# Changes to a minibinder against a PqqD family chaperone

The target was a lasso peptide biosynthesis PqqD family chaperone from Paenibacillaceae.

Target sequence: MTKQTIVLEDTVCQGKGNLVSSMDGEKVLMNIGNGKYYNLGEIGGRIWDLIEAPTPVSQLIDGLMEEYEVKRSTCEEHVFNFLQTMLTERLLEVQSTVNL

Starting binder sequence: QKEAEKIIKLIKKALDKLEKKSPEARKFVKLIRKIIKDNDKKEVVEFIKSTYKRIGKFKEEKLKENPEEKIEYILYYILYYFFFDLFSFFRIL

Here is the predicted structure of the unmutated complex.
């Protein structure tokens, strides 16, 4: 993994190779490549949906703040933690403008 | 194709047994049924095979000897090892 930290200027998109379903408002992924099951929950599921197409992280955060009443600093912290975890688990595609 | 359909039938049978034996697994069983409904059957089978490879030494011998029992084991493994991986990181938001 050459990308270590996600920043606001990165563009993120759903990773491929996942079985996807929603149940009771929660999103669940099953990654075919690693054989792992992930429950993203309700808000994680919303993030997943918002990045179906390549989306700048800043735009994702803006969209979430329109849907949820939360301080921007809190939203940013949770989104970065979530996206970082997804990157570590290889559930996320990242398009960086900076060459590695 | 024919092998994928056979495995899906075994998965459905194992889900029925799990639901009857363990009512607390009902939500998990409904989830797997929805995954089968919402996704390509060959990909569901590939996930099951991938999970088996992760479990390690059970992948080849158990599949050959008793496919139904092997699938039941894989489902129990998924139920008890992975159900909260990302869930706990995002509950506060």
């Amino acid at each position: 993994m050459t990308k270590q930290t996600i920043v606001l200027e990165d563009t993120v998109c759903q990773g491929k190779g996942n079985l996807v379903s929603s149940m009771d408002g929660e999103k669940v992924l099953m990654n075919i490549g690693n054989g792992k099951y992930y429950n993203l929950g309700e808000i994680g599921g919303r993030i997943w949906d918002l990045i179906e197409a390549p989306t700048p992280v800043s735009q994702l955060i803006d969209g979430l703040m329109e849907e949820y009443e939360v301080k921007r600093s809190t939203c940013e912290e949770h989104v970065f933690n979530f996206l970082q975890t997804m990157l570590t688990e290889r559930l996320l595609e990242v398009q960086s403008t900076v060459n590695l | 194709q024919k092998e994928a359909e056979k495995i899906i039938k075994l998965i459905k049978k194992a889900l029925d047994k799990l639901e009857k034996k363990s009512p607390e697994a009902r939500k998990f069983v409904k989830l797997i049924r929805k995954i089968i409904k919402d996704n390509d059957k060959k990909e569901v089978v590939e996930f099951i095979k991938s999970t088996y490879k992760r479990i390690g030494k059970f992948k080849e011998e158990k599949l050959k000897e008793n496919p139904e029992e092997k699938i039941e084991y894989i489902l129990y493994y998924i139920l008890y090892y992975f159900f909260f991986d990302l869930f706990s990181f995002f509950r506060i938001l």

All structures were modelled, and effects on binding were predicted from those models rather than measured.

## Mutant 1: E43A+F47H+L93M

E43A+F47H+L93M was predicted to bind far more weakly than the starting design and could not be placed reliably on the target. Binder Phe47, in helix 3, had lain against target Leu19, Met30, Asn31, Ile32, Gly35 and Lys36, while Glu43 had met target Ile32 and the terminal Leu93 had met target Ile43 and His78. A more polar histidine may suit the Phe47 site poorly, although the changes were not separated.

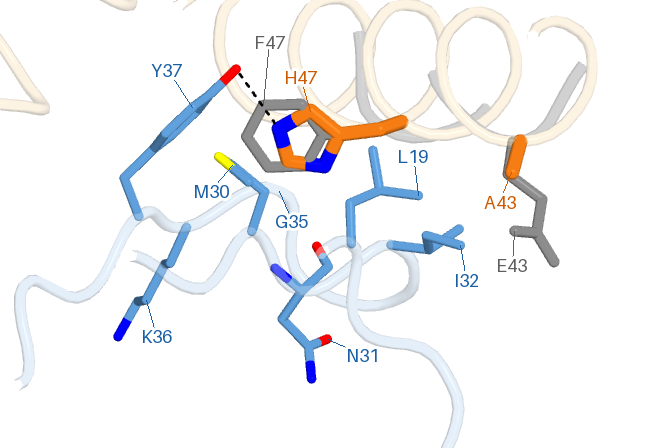
F47H and E43A near target Leu19, Met30, Ile32 and Tyr37, with old side chains in gray, new ones in orange and target residues in blue. Throughout, dashed lines are the polar contacts of just the one model drawn; the text follows the consensus of the predictions, so the two can differ.

## Mutant 2: L31I+L93S

L31I+L93S scored about level with the starting design. In binder helix 2, Ile31 only grazed target Met23, Val28 and Tyr37, against which leucine had rested. Ser93 lost target Ile43 and hardly reached His78. Binder Phe89 gained contact with target Tyr38, possibly offsetting these losses.

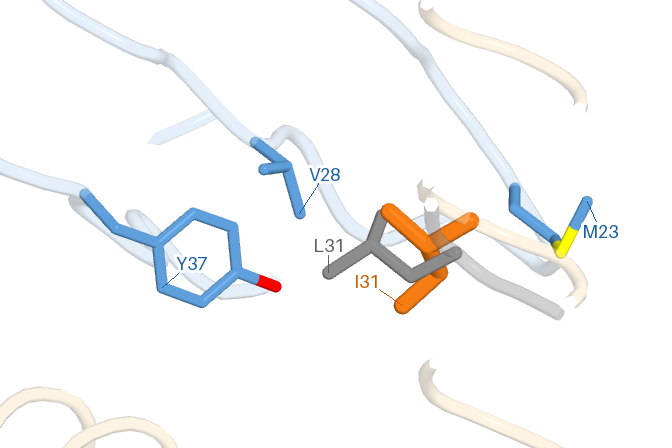
L31I beside target Met23, Val28 and Tyr37.

## Mutant 3: N39V+I92S

Predicted binding was far weaker with N39V+I92S, and no dependable complex emerged. Binder Asn39, in the loop after helix 2, had touched target Leu19 and hydrogen-bonded to the Val20 backbone. Binder Ile92 had rested on target His78. Either the lost polar group or the lost hydrophobic bulk could have mattered.

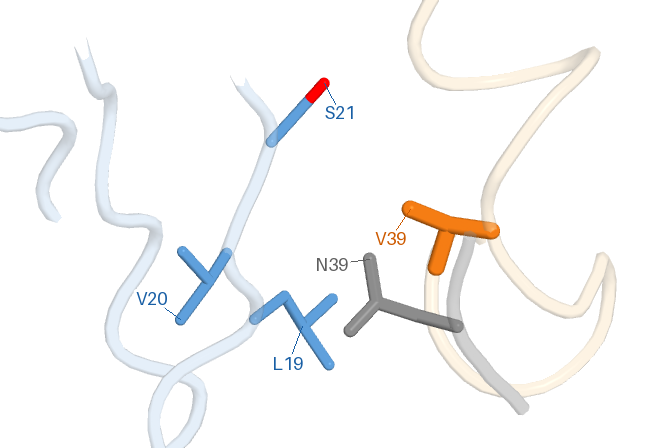
N39V with target Leu19, Val20 and Ser21.

## Mutant 4: L31W+R54Y+F89Y

L31W+R54Y+F89Y left predicted binding essentially unchanged. Binder Trp31 kept the leucine's partners and spread to target Ser21, Ser22, Glu26 and Lys27. Tyr54 removed a positive charge near target Lys36 but made no persistent contact, and Tyr89 exchanged target Thr85 for Asn81. The broader coverage at position 31 brought no net benefit in this combination.

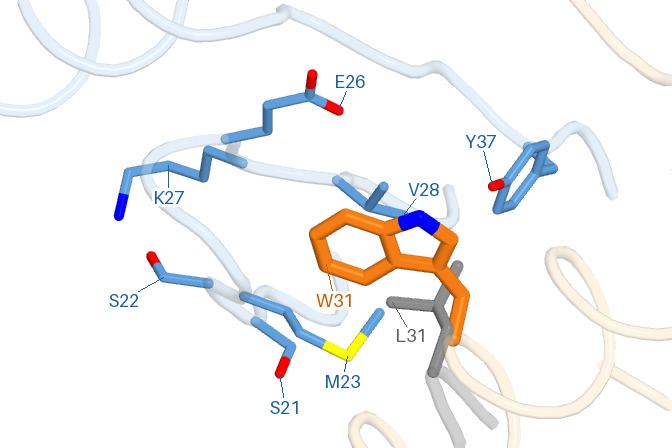
L31W among target Ser21, Met23, Glu26, Val28 and Tyr37.

## Mutant 5: N39V

N39V alone was predicted to weaken binding, and its placement on the target was uncertain. Valine's side chain cannot hydrogen-bond, so the loss of asparagine's link to the target Val20 backbone was a plausible cause. This change probably contributed to the result for mutant 3.

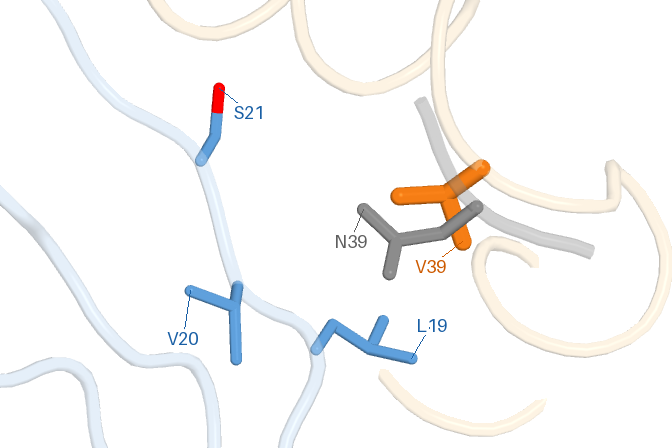
N39V at target Leu19, Val20 and Ser21.

## Mutant 6: L93E

L93E was comparable to the starting design by the score. The binder shifted, and Glu93 found no lasting partner to replace target Ile43 and His78. As with Ser93, a polar residue was tolerated, suggesting that the terminal leucine contributed little.

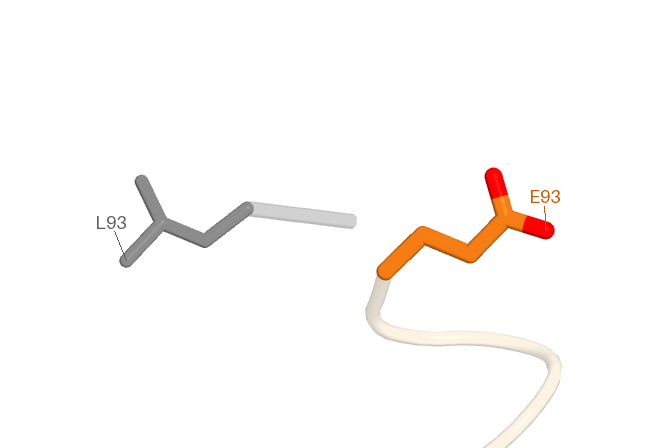
L93E with the old binder laid onto the new pose and no target residue near enough to draw.

## Mutant 7: N39H+F82M

N39H+F82M was predicted to bind more tightly than the starting design and became the current lead. Binder His39 preserved the Leu19 contact and Val20 backbone hydrogen bond on the target, and also lay against Val20. Binder Met82 kept target Tyr37 but lost Lys36. Elsewhere, binder Lys27 formed a salt bridge with target Asp24 and Arg54 bonded to the target Gly35 backbone, while binder Asp38 and Ser50 lost hydrogen bonds. Histidine's combination of a polar group and a flat ring may suit this target strand, but neither change was tested alone.

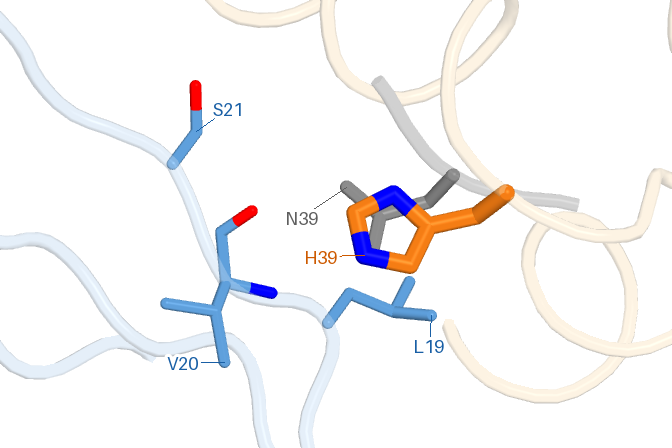
N39H alongside target Leu19, Val20 and Ser21.

## Mutant 8: S50H+D85Y

S50H+D85Y scored about the same as the current lead. Binder His50 retained serine's hydrogen bond to the target Ile32 backbone and added one to Gly33. Tyr85, like the aspartate before it, merely brushed the target. The loss of the bond between binder Arg54 and target Gly35 may have cancelled any gain.

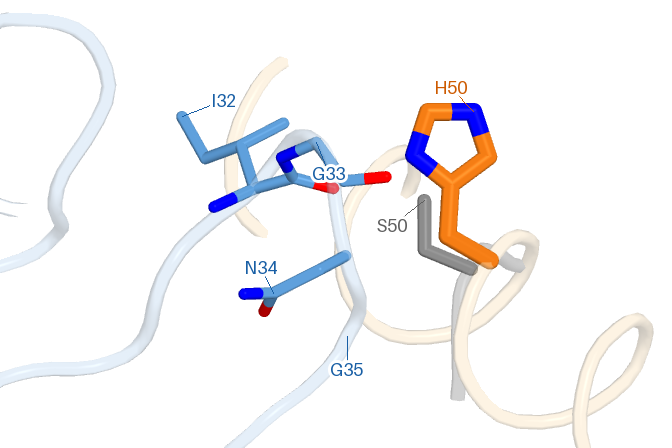
S50H beside target Ile32, Gly33, Asn34 and Gly35.

## Mutant 9: L31I

With L31I alone, predicted binding was stronger, and this mutant became the current lead. Binder Ile31 kept target Met23 and Val28 and exchanged Met30 for Tyr37. Binder Phe28 also reached target Tyr37, and Met82 regained target Lys36, although the salt bridge to target Asp24 was lost. The branched side chain may have seated helix 2 better on this hydrophobic patch. The same change had brought no gain in mutant 2, so its value apparently depended on the rest of the sequence.

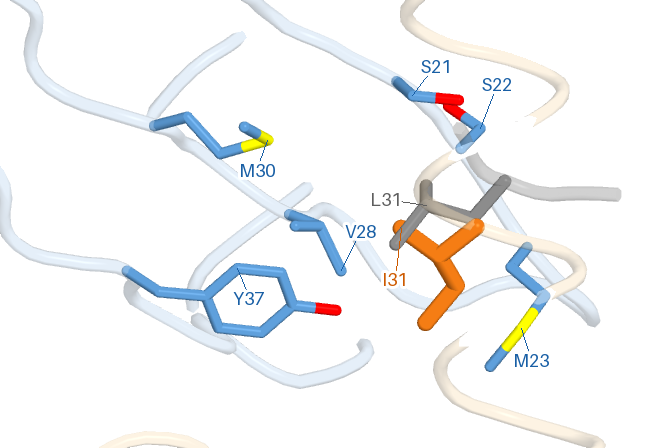
L31I with target Met23, Val28, Met30 and Tyr37.

## Mutant 10: S50N

S50N made no clear difference to predicted binding. Asparagine kept the hydrogen bond to the target Ile32 backbone. The binder moved, gaining a backbone hydrogen bond between its Phe84 and target Asn39, while its Ile31 and Met82 left target Tyr37. Position 50 seemed to accept several hydrogen-bonding side chains.

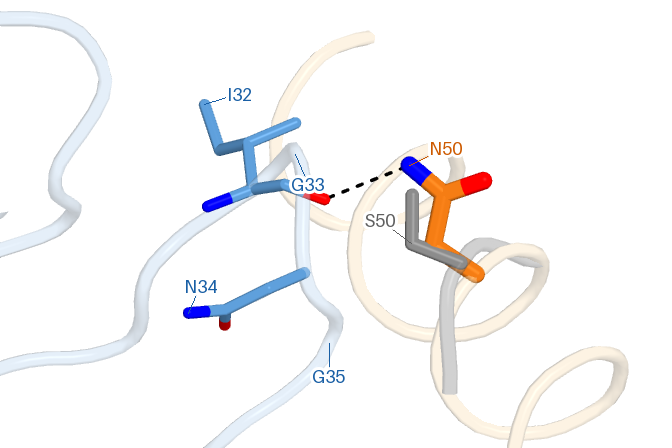
S50N near target Ile32, Gly33, Asn34 and Gly35.

## Mutant 11: F28V+H39W+F47D

F28V+H39W+F47D scored far below the current lead and gave no credible binding arrangement. The changes shrank the binder residue touching target Tyr37, enlarged the one bonded to target Val20, and put a negative charge where Phe47 had met target Met30 and Ile32. A charge on that hydrophobic surface was probably costly, but any of the three could have contributed.

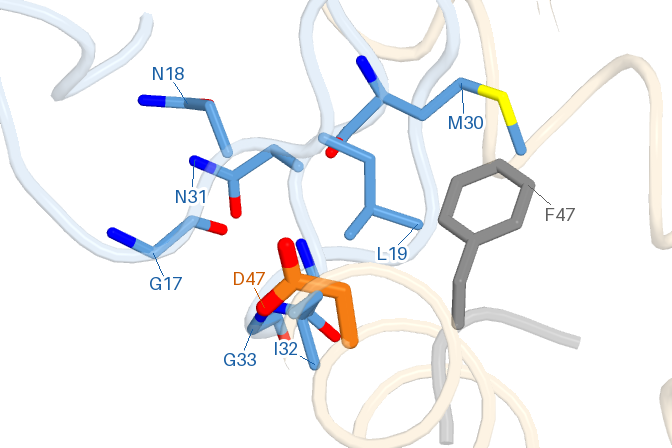
F47D near target Leu19, Met30 and Ile32, with the mutant laid onto the earlier design's pose.

## Mutant 12: V44F+E46L+F47L

V44F+E46L+F47L was inferior to the current lead by the score. Binder positions 44 and 46 remained at the fringe of the interface. Leu47 held target Met30, Ile32 and Gly35 and reached Tyr37, but lost Asn31 and Lys36. The binder shifted, and its Phe28 and Ile31 left target Tyr37. Leucine may have been a poor substitute for the broad aromatic ring.

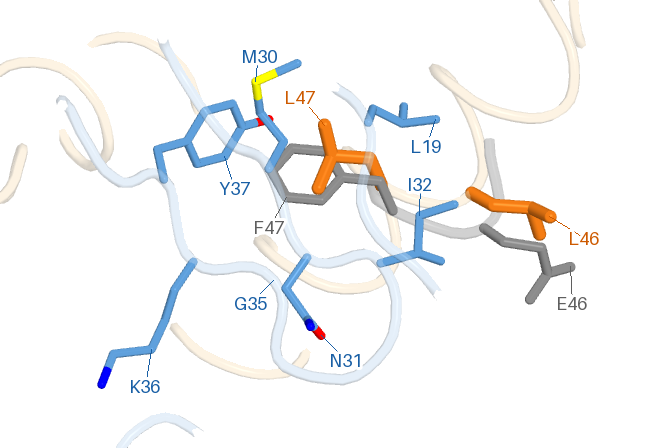
F47L and E46L near target Met30, Ile32, Gly35 and Tyr37.

## Mutant 13: F47L+S50H

F47L+S50H was predicted to weaken binding greatly. Binder Leu47 touched target Leu19, Met30 and Ile32 but lost Asn31, Gly35 and Lys36. His50 bonded to the target Gly33 backbone instead of Ile32. The binder again moved, separating its Phe28 and Ile31 from target Tyr37. Because His50 had been tolerated in mutant 8, Leu47 or the pairing was the likelier cause.

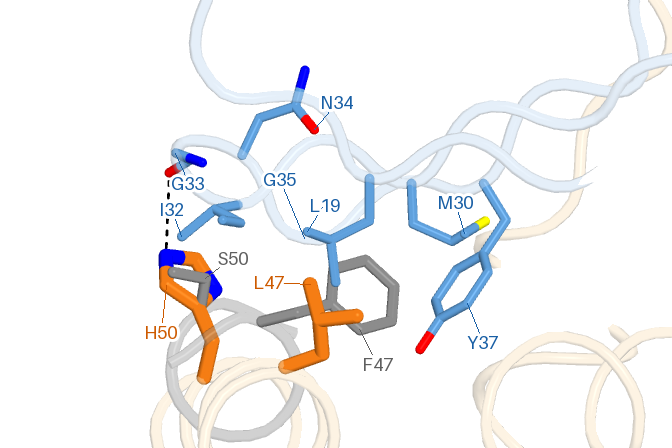
F47L and S50H with target Leu19, Met30, Ile32, Gly33 and Asn34.

## Mutant 14: I31F

I31F scored below the current lead. Binder Phe31 kept target Met23 and Val28 but traded Tyr37 for Ser21, and binder Met82 lost target Lys36. Size alone was an unlikely explanation, since tryptophan had been tolerated in mutant 4. A poorer fit near target Tyr37 was possible, although mutant 10 had lost that contact without penalty.

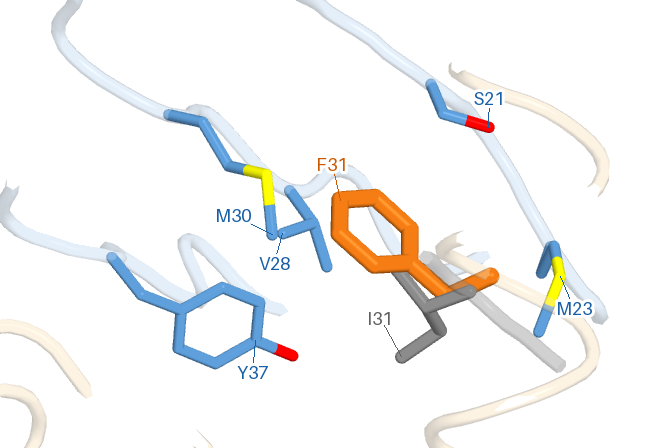
I31F among target Ser21, Met23, Val28, Met30 and Tyr37.

## Mutant 15: F47L+F87Y

Predicted binding was weaker for F47L+F87Y. Binder Tyr87 reached target Asn39, Leu40 and Gly41 and made a backbone hydrogen bond with Asn39, where phenylalanine had made no stable contact. Leu47, however, touched only target Met30 and Tyr37. Every Leu47 mutant had shifted and lost the contacts of binder Phe28 and Ile31 with target Tyr37, suggesting that Phe47 helped position the whole binder.

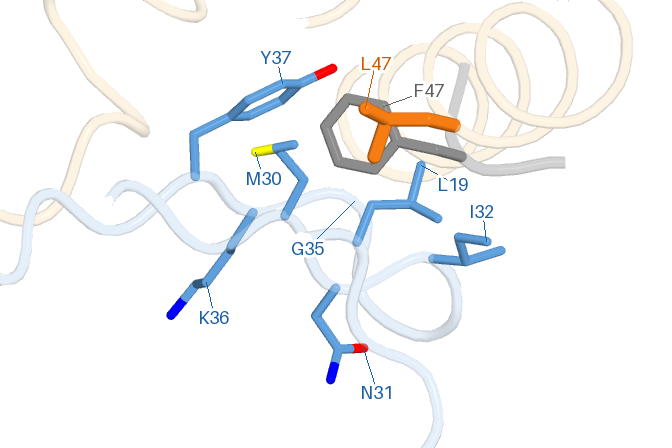
F47L with target Met30, Ile32, Gly35, Lys36 and Tyr37.

## Mutant 16: K27R+I32F+D38E

K27R+I32F+D38E was predicted to strengthen binding and became the current lead. All three changes lay in binder helix 2. Arg27 formed a salt bridge with target Glu26, which lysine had scarcely reached. Phe32 retained the contact with target Met30, and Glu38 hydrogen-bonded to target Ser21, whereas aspartate had lacked a stable partner. As the binder shifted, its Lys30 met target Met23, Lys34 bonded to the target Ser22 backbone, and Phe89 reached target His78. Longer polar side chains may have helped span the gap, but no change was isolated.

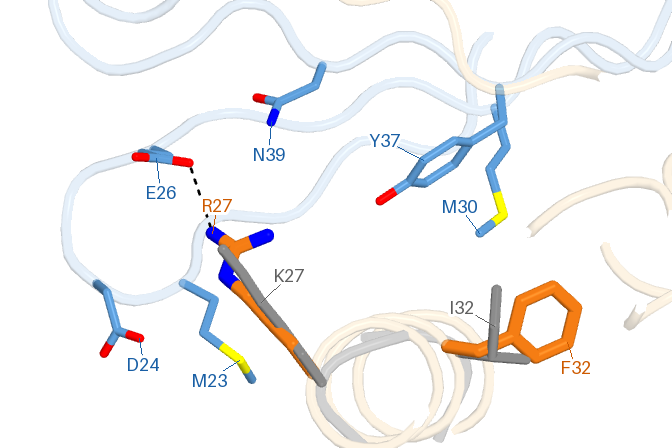
K27R and I32F near target Met23, Asp24, Glu26 and Met30.

## The final design and what the predictions favored

Mutant 16 was the best design overall. It carried K27R+L31I+I32F+D38E+N39H+F82M, scored far above the starting design and had a confidently modelled interface.

Final binder sequence: QKEAEKIIKLIKKALDKLEKKSPEARRFVKIFRKIIKEHDKKEVVEFIKSTYKRIGKFKEEKLKENPEEKIEYILYYILYYMFFDLFSFFRIL

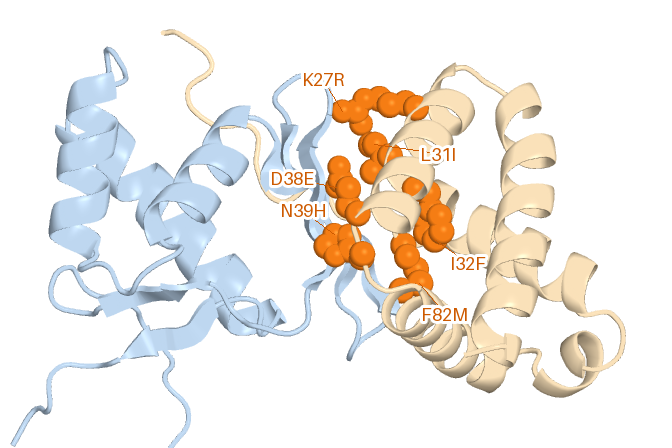
The whole final complex, with the target in pale blue, the binder in pale orange and side chains that differ from the start as orange spheres.

The predictions favored hydrophobic coverage of the target's strands and adjoining loop. Binder Phe47 lay against target Met30, Ile32 and their neighbours. Binder Ile31 covered target Met23 and Val28, Phe32 and Ile35 met target Met30, and Phe28 and Ile78 met target Tyr37.

Around this core, they favored polar side chains able to reach a partner: binder His39 for the target Val20 backbone, Glu38 for target Ser21 and Arg27 for target Glu26, although these were introduced only in combinations. Binder Ser50 and Thr51 bonded to the backbone of target Ile32 and Gly35, with position 50 also accepting asparagine. Binder position 93 tolerated polar replacements.

The predictions argued against valine at binder position 39, phenylalanine in place of Ile31 and, most consistently, replacement of Phe47. Although that residue was never changed alone, every mutant with histidine, aspartate or leucine there was predicted to bind more weakly.